# Shaping a nanobody against a BamA POTRA domain

A leucine on a β-strand sits at the heart of this site, on a POTRA domain of the outer membrane protein assembly factor BamA from Nitratidesulfovibrio vulgaris. All structures and binding outcomes here are computed, and none has been checked by experiment.

Target sequence: VYINRVLVEGNQKTRDNVVLREMRIADGDMFEGAKLRRSNERLNRTRYFSQVDTELVPTQKEDEVDLKVKVKEQ

Starting nanobody: QLQLVESGGGLVQAGGSLRLSCTASGFIYIMGWFRQGPGKEREFVASINWRDGSTNYADSVKGRFTISRDNAKNTLYLQMNSLKSEDTAVYYCAAIDFRLGGMRFGTNFAAYWGKGTRVTVSS

Backbone model:
């Protein structure tokens, strides 16, 4: 499957690009579990977030998902 | 960081049984088993959703293998009965700690892998 969009939620004080710049998976990429794992490691290393939760959500296209990244700010 | 440790592999005669175990060290959304036979690509065997306990099986193992879990021990099991020579493979425990919105667990989603345990079925 491939990623349609990477969507960031829960960031009231921080801008989306603070989360997005740490991601190692982006819009249009083929999803790889290892890249998501790496992305979560990078987000946790920032120490900006107390929690990072992710979800793959199907779109209208069969081979396509959105990646939702929900954070809790510290 | 989620770590997976498998055990239970070995040599067994056709028609026999084995039980594989996999202990996880963190939060789980789905765990499952994959296998890779000689000269073959890694293939899905079975999975269990940690939240609601629902299961999925490959057609080749339905009725012979049973996947189960022990939430208290954070441990996944695979009971393999009526083993055939075609079941000979390295069996891998795999997991994700993220949600799949209505999608089936597969190789392309797995984020964490164990080292594998060898199962050899002799005739």
């Amino acid at each position: 499957v491939y990623i349609n969009r990477v969507l960031v939620e829960g960031n009231q004080k921080t801008r989306d690009n603070v989360v997005l710049r740490e991601m190692r998976i982006a819009d249009g990429d083929m999803f790889e579990g290892a890249k998501l794992r790496r992305s979560n490691e990078r987000l946790n290393r920032t120490r900006y977030f107390s929690q990072v939760d992710t979800e793959l959500v199907p779109t209208q296209k069969e081979d396509e998902v959105d990646l939702k990244v929900k954070v809790k700010e510290q | 960081q989620l770590q997976l440790v498998e055990s239970g592999g070995g040599l067994v005669q056709a028609g026999g049984s084995l039980r594989l175990s996999c202990t996880a060290s963190g939060f789980i959304y789905i765990m499952g088993w994959f296998r890779q036979g000689p000269g073959k690509e890694r293939e899905f065997v079975a999975s269990i959703n940690w939240r609601d306990g629902s299961t999925n099986y490959a057609d080749s193992v339905k009725g012979r293998f049973t996947i189960s879990r022990d939430n208290a021990k954070n441990t996944l099991y695979l009971q393999m009965n009526s083993l055939k020579s075609e079941d000979t493979a390295v069996y891998y425990c795999a997991a994700i700690d993220f949600r799949l919105g209505g999608m089936r667990f597969g190789t392309n989603f797995a984020a964490y892998w164990g080292k594998g345990t060898r199962v050899t079925v002799s005739s």

That leucine is target Leu56, and the nanobody's third binding loop, CDR3, pairs with its strand backbone to backbone. Numbering runs sequentially along each chain, with no antibody scheme. Each round mutates the best design so far, called the template.

## Round 1

Binder Phe98 goes to Leu, Leu100 to Phe and Met103 to Val. All the original residues touch target Leu56; Phe98 also meets Phe31, Leu36 and Thr54, and Met103 meets Pro58 and Val65. Where does this variant stand relative to the template?

Result: Behind it, by prediction. No reliable pose emerges. The hydrophobic fit may depend on shape, but no single mutation can be blamed.

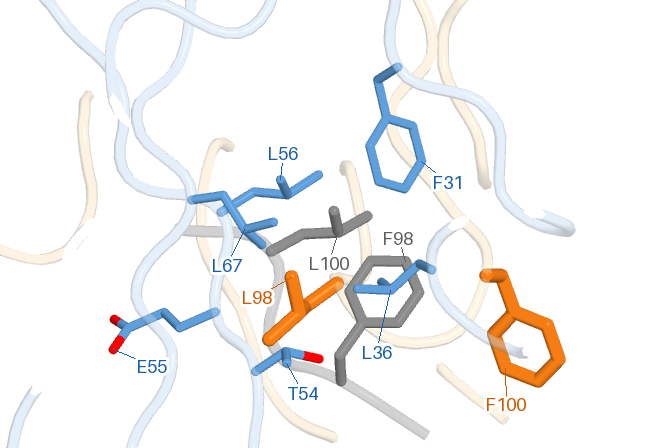
Phe98 to Leu and Leu100 to Phe near target Phe31, Leu36 and Leu56, with old side chains gray, new ones orange and target residues blue. The close-ups each come from a single predicted structure, whose polar contacts are dashed; the text follows the consensus of the predictions, so the two can differ.

## Round 2

Binder Arg99 lies against target Glu55 and forms backbone hydrogen bonds with Thr54 and Leu56. Does Arg99 to Ser make a weaker or stronger partner?

Result: Weaker, the prediction suggests, and the binding position is uncertain. Serine could form the same backbone bonds, so the cause is unclear.

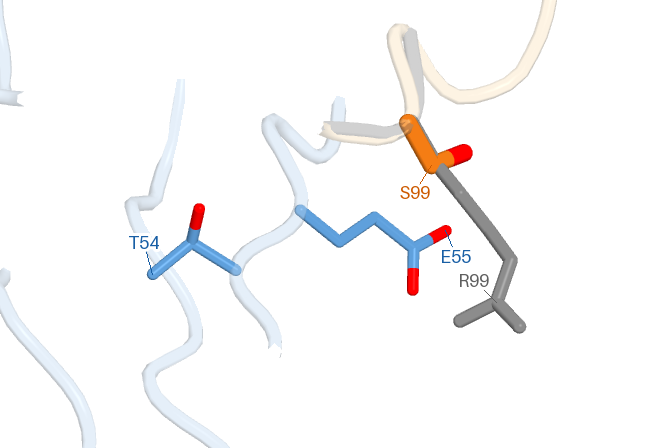
Arg99 to Ser beside target Thr54 and Glu55.

## Round 3

Binder Tyr112 rests on Arg37 in the target's helix. How does Tyr112 to Gly stack up against the template?

Result: Behind it in predicted binding, with no dependable pose. Glycine probably leaves Arg37 without a surface to lie against.

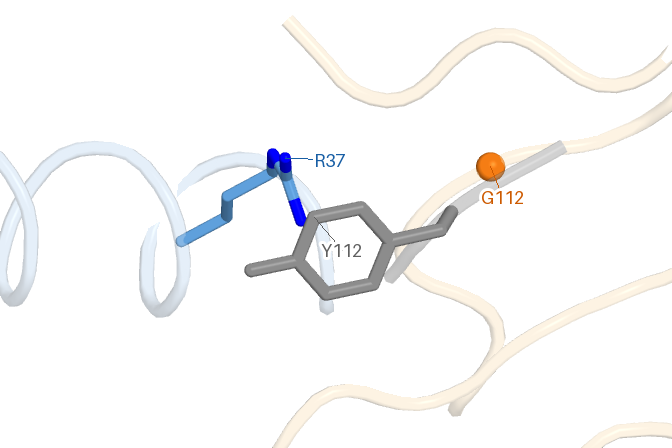
Tyr112 to Gly beside target Arg37.

## Round 4

Binder Gly106 has no lasting contact with the target. Is Gly106 to Arg an upgrade?

Result: No, it is predicted to be a sideways move, and the template stays. The arginine touches target Val1 and forms a salt bridge with Asp63, while binder Asn108 gains hydrogen bonds to the backbone of target Phe31 and Gly33. Binder Leu100 and Ala111 lose their packing, perhaps cancelling these gains.

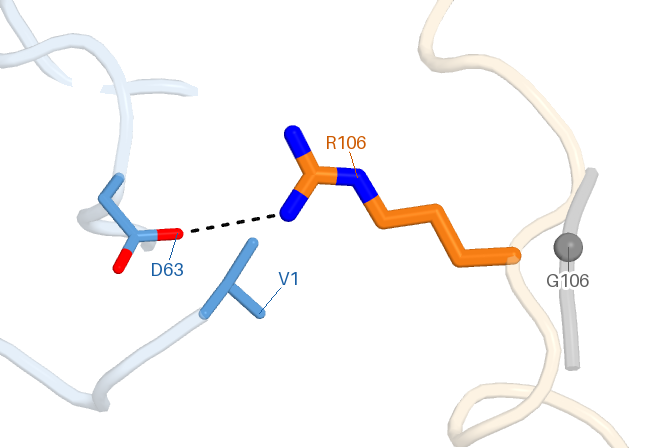
Gly106 to Arg near target Val1 and Asp63.

## Round 5

Binder Ala111 touches target Gly33 and hydrogen-bonds through its backbone to Arg37. Does Ala111 to Gly give a better or a worse binder?

Result: Neither; predicted binding stays comparable, and alanine is kept. Glycine holds no steady contact, suggesting that those interactions add little here.

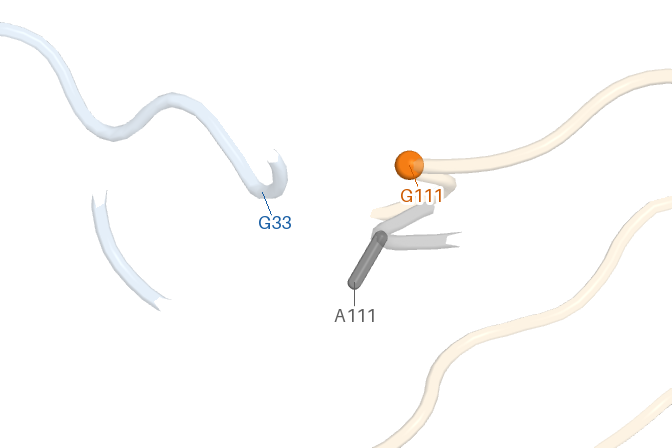
Ala111 to Gly beside target Gly33.

## Round 6

Binder Arg99 goes to Gly, Asn108 to Glu and Tyr112 to Trp. Arg99 pairs with the target strand and touches Glu55, Asn108 only grazes Val1 and Phe31 through Gly33, and Tyr112 meets Arg37. Where does this variant stand?

Result: Ahead in predicted binding, so it becomes the template. Gly99 keeps the backbone bonds, Glu108 has no stable contact, and Trp112 lies on target Arg37. Binder Arg51 gains a salt bridge with target Asp53, while binder Leu100 and Ala111 lose their contacts. This round alone cannot apportion the credit.

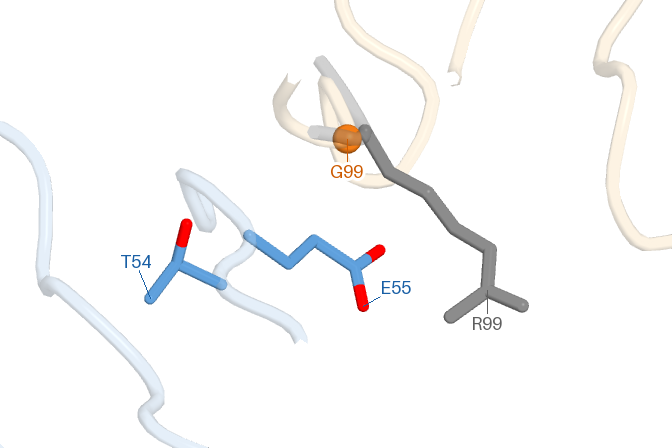
Arg99 to Gly beside target Thr54 and Glu55.

## Round 7

Binder Trp112 leans on target Arg37. Does Trp112 to Tyr make a weaker or stronger partner?

Result: Weaker, as modelled. Tyrosine still touches Arg37, but tryptophan's broader ring probably offers better packing and cation–π attraction. This reversal suggests that Trp112 contributes to the previous gain.

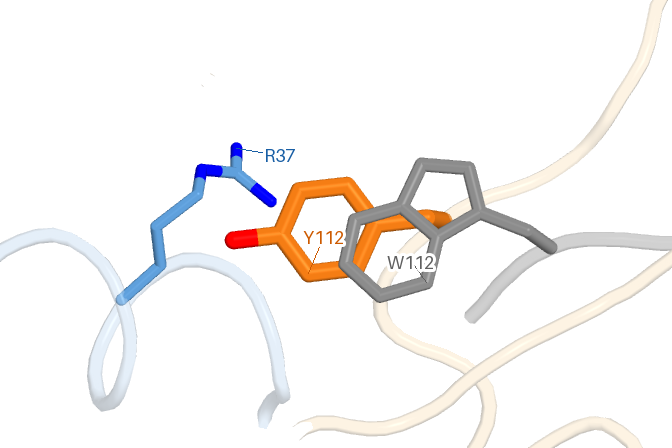
Trp112 to Tyr beside target Arg37.

## Round 8

Binder Arg51, in CDR2, forms a salt bridge with target Asp53. How does Arg51 to Tyr stack up against the template?

Result: Behind it, by prediction, and the nanobody cannot be placed with confidence. A neutral ring cannot replace the charge pairing, which may explain the loss.

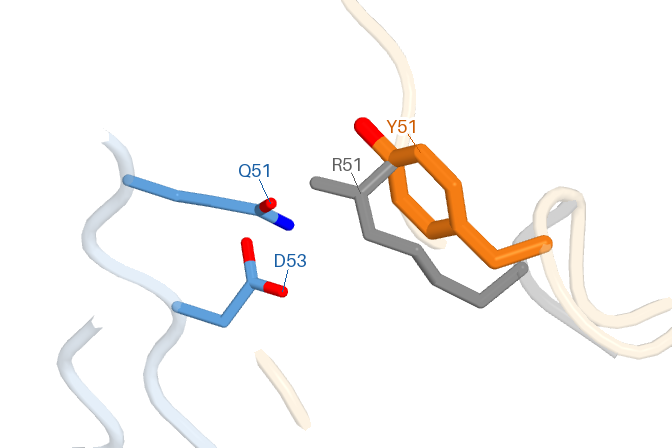
Arg51 to Tyr, laid onto the template's pose, near target Gln51 and Asp53.

## Round 9

Binder Gly101 hydrogen-bonds through its backbone to target Glu55 and Leu56. Is Gly101 to Arg an upgrade?

Result: Yes, a predicted upgrade, and it is carried forward. Arg101 keeps the bond to Leu56 and lies along target Glu55 and Val57, while binder Leu100 regains its contact with Leu56. The added packing seems to outweigh the nearby positive charge of target Lys68.

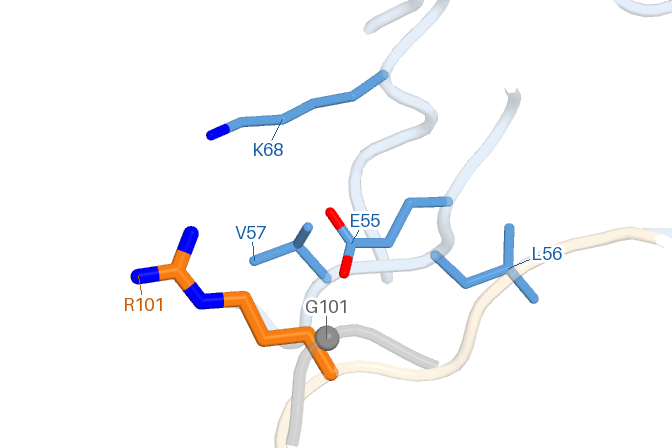
Gly101 to Arg near target Glu55, Leu56, Val57 and Lys68.

## Round 10

Binder Phe98 nestles against target Phe31, Leu36 and Leu56. Does Phe98 to Asn give a better or a worse binder?

Result: A far worse binder, by prediction, with no trustworthy pose. This template seems to rely on the ring to cover a hydrophobic patch that small, polar asparagine cannot fill.

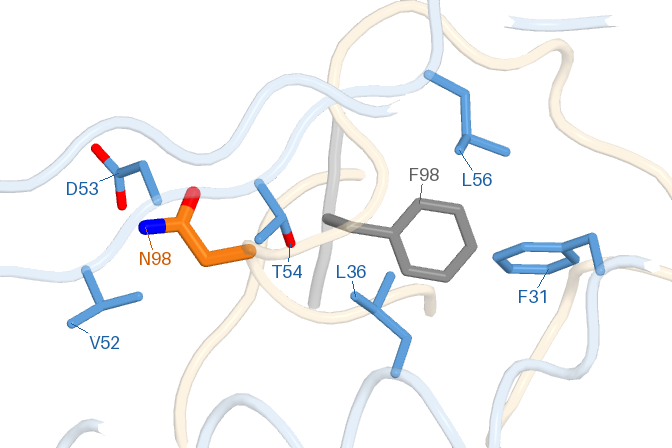
Phe98 to Asn, laid onto the template's pose, near target Phe31, Leu36, Thr54 and Leu56.

## Round 11

Binder Arg51 still pairs with target Asp53. Where does Arg51 to Ser stand relative to the template?

Result: Behind it, as computed. Serine has no lasting contact, and binder Asp97 also loses a salt bridge with target Arg37. A new bridge from binder Arg101 to target Glu55 apparently does not compensate.

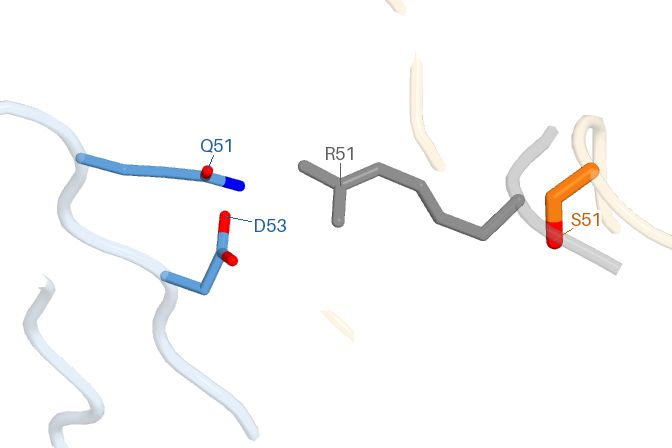
Arg51 to Ser near target Gln51 and Asp53.

## Round 12

Binder Arg51 to Tyr again replaces the partner of target Asp53, now with Arg101 in the template. Is this variant a weaker or stronger partner?

Result: Weaker, the prediction suggests. Tyrosine makes no steady contact, and the salt bridges shift just as with serine. Since small and large neutral residues both fall short, charge is probably what this template needs here.

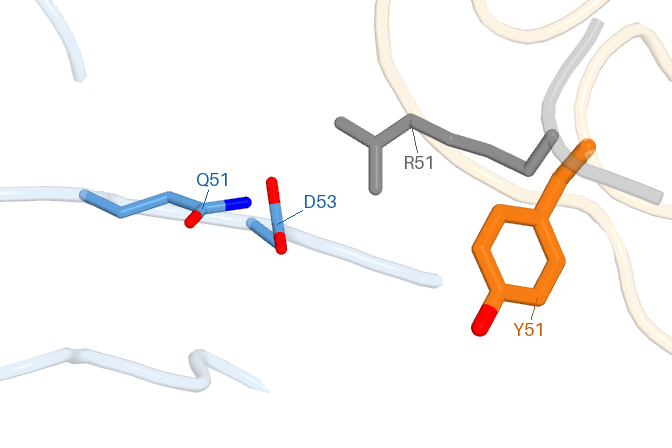
Arg51 to Tyr near target Gln51 and Asp53.

## Round 13

Binder Phe98 goes to Asn, Gly99 to Arg and Met103 to Leu. Phe98 covers the target's hydrophobic patch, Gly99 bonds to Thr54 and Leu56, and Met103 touches Leu56, Pro58 and Val65. How does this variant stack up?

Result: Far behind the template in predicted binding, without a reliable pose. Losing the ring is a plausible cause, as in round 10, though the mutations are not separated here.

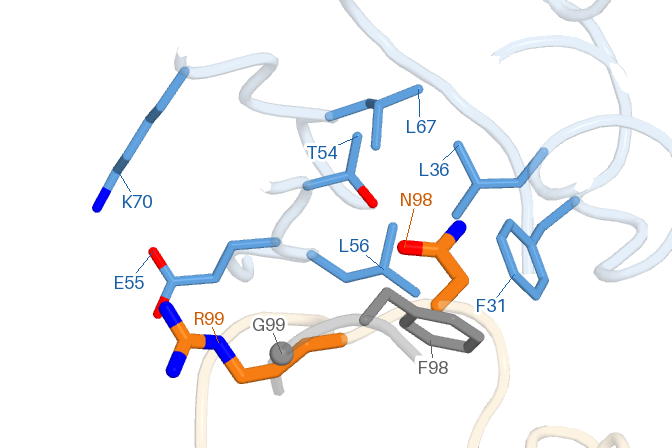
Phe98 to Asn and Gly99 to Arg, laid onto the template's pose, near target Phe31, Leu36, Glu55 and Leu56.

## Round 14

Binder Phe98 goes to Asn, Gly99 to Arg and Gly106 to Arg. Phe98 sits on the hydrophobic patch, Gly99 pairs with the strand, and Gly106 has no steady partner. Is this combination an upgrade?

Result: Yes, a predicted upgrade, and it becomes the template. Asn98 touches target Leu36 and Thr54. Arg99 keeps the backbone pairing and adds salt bridges to Asp53 and Glu55, while Arg106 bridges to Asp63.

Elsewhere, binder Arg101 pairs with target Glu55, binder Glu108 hydrogen-bonds to the backbone of target Val1 and Gly33, and binder Arg51 and Asp97 lose their salt bridges. The new polar network may make the ring dispensable, but nothing shows that Asn98 itself helps.

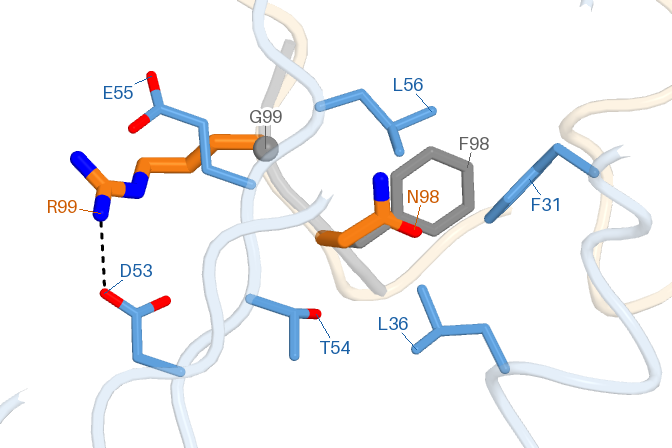
Gly99 to Arg and Phe98 to Asn near target Leu36, Asp53, Thr54 and Glu55.

## Round 15

Binder Ile96, near the start of CDR3, makes no stable target contact. Does Ile96 to Ala give a better or a worse binder?

Result: A better binder, as modelled, and alanine is carried forward. It makes no steady contact either, but binder Tyr29 gains a hydrogen bond to target Asp53, and binder Asp97 touches target Arg37 and bonds through its backbone to Asn40. The smaller side chain may let the loops settle closer.

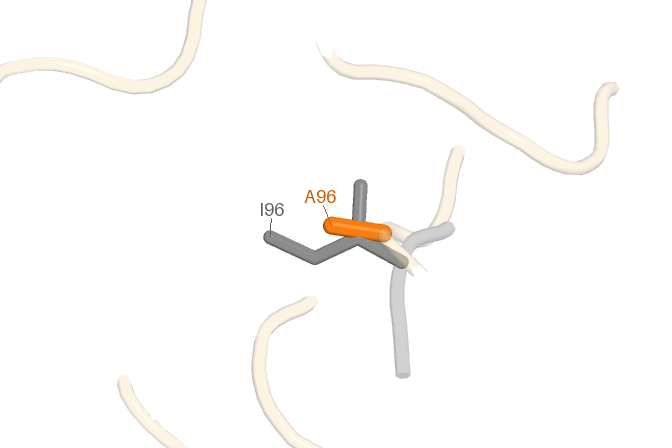
Ile96 to Ala, with no target residue near enough to draw.

## Round 16

Binder Arg106 forms a salt bridge with target Asp63. Where does Arg106 to Gly stand relative to the template?

Result: Behind it, by prediction. The bridge disappears and nothing replaces it. Arginine here brings no net gain in round 4, so its value seems to depend on the surrounding sequence.

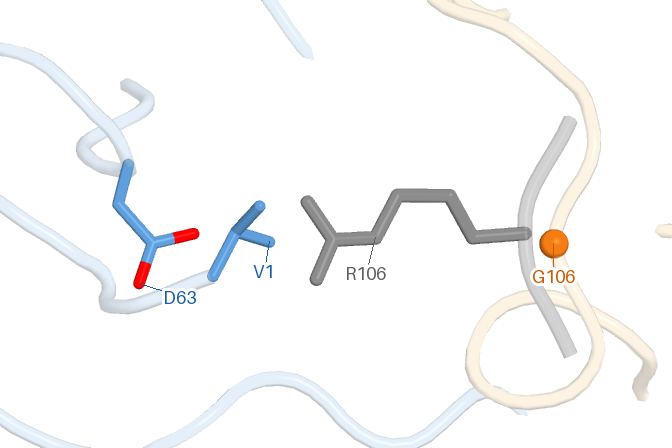
Arg106 to Gly near target Val1 and Asp63.

## Round 17

Binder Arg101 goes to Met, Phe109 to Val and Ala110 to Gln. Arg101 bridges to target Glu55 and lies along the strand, Phe109 meets Val1, Phe31 and Leu56, and Ala110 only brushes Gly33 and Ala34. Is this variant a weaker or stronger partner?

Result: Far weaker, as computed, with no convincing pose. Losing both a charge pair and aromatic packing could explain it, but each mutation's share is unknown.

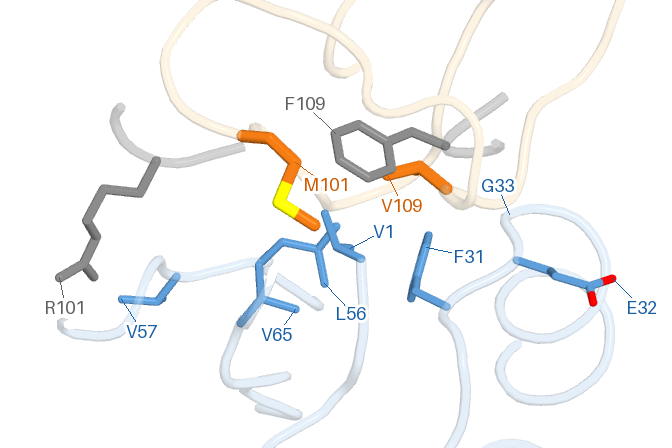
Arg101 to Met and Phe109 to Val, laid onto the template's pose, near target Val1, Phe31, Leu56 and Val57.

## Round 18

Binder Met103 lies against target Leu56, Val57, Pro58 and Val65. How does Met103 to Leu stack up against the template?

Result: Roughly level in predicted binding, so methionine stays. Leucine touches only Leu56 and Pro58, which appears to be enough.

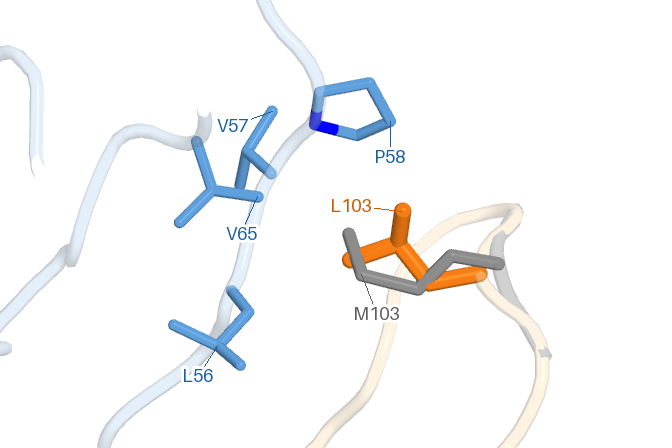
Met103 to Leu near target Leu56, Val57, Pro58 and Val65.

## The final design

The best design is the one from round 15, predicted to bind far better than the start. It carries Ile96 to Ala, Phe98 to Asn, Gly101 to Arg, Gly106 to Arg, Asn108 to Glu and Tyr112 to Trp, with the original Arg99 restored.

Final nanobody: QLQLVESGGGLVQAGGSLRLSCTASGFIYIMGWFRQGPGKEREFVASINWRDGSTNYADSVKGRFTISRDNAKNTLYLQMNSLKSEDTAVYYCAAADNRLRGMRFRTEFAAWWGKGTRVTVSS

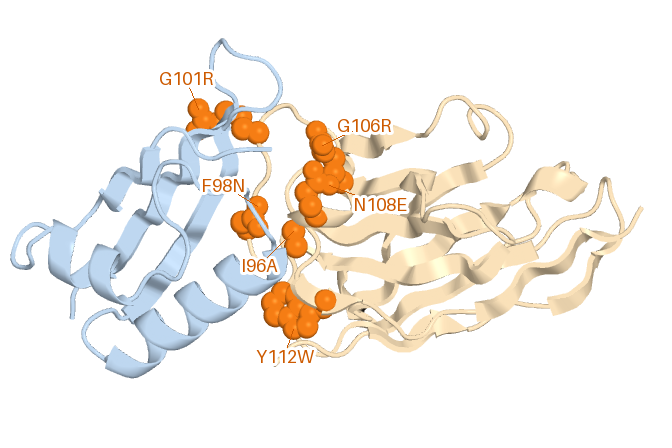
The whole final complex, with the target pale blue, the binder pale orange and side chains that differ from the start as orange spheres.

## What does this target want from a binder?

The predictions favor a loop whose backbone, at binder positions 99 and 101, pairs with target Thr54 and Leu56. Hydrophobic side chains surround Leu56: binder Leu100, Phe109 and either methionine or leucine at 103. Target Arg37 is best met by a broad aromatic ring at 112, with tryptophan ahead of tyrosine.

They also favor positive charge facing target Asp53, Glu55 and Asp63, supplied by binder Arg99, Arg101 and Arg106; in earlier templates Arg51 serves Asp53. At binder position 96, small alanine is preferred to isoleucine, probably through an indirect effect.

Changes to avoid in the binder, by these predictions, include serine at 99, glycine at 112, removing the salt-bridging arginine at 51 or 106, and altering several residues around target Leu56 at once. Asparagine at 98 fares well only alongside both Arg99 and Arg106, so a mutation is best judged in the design that will carry it.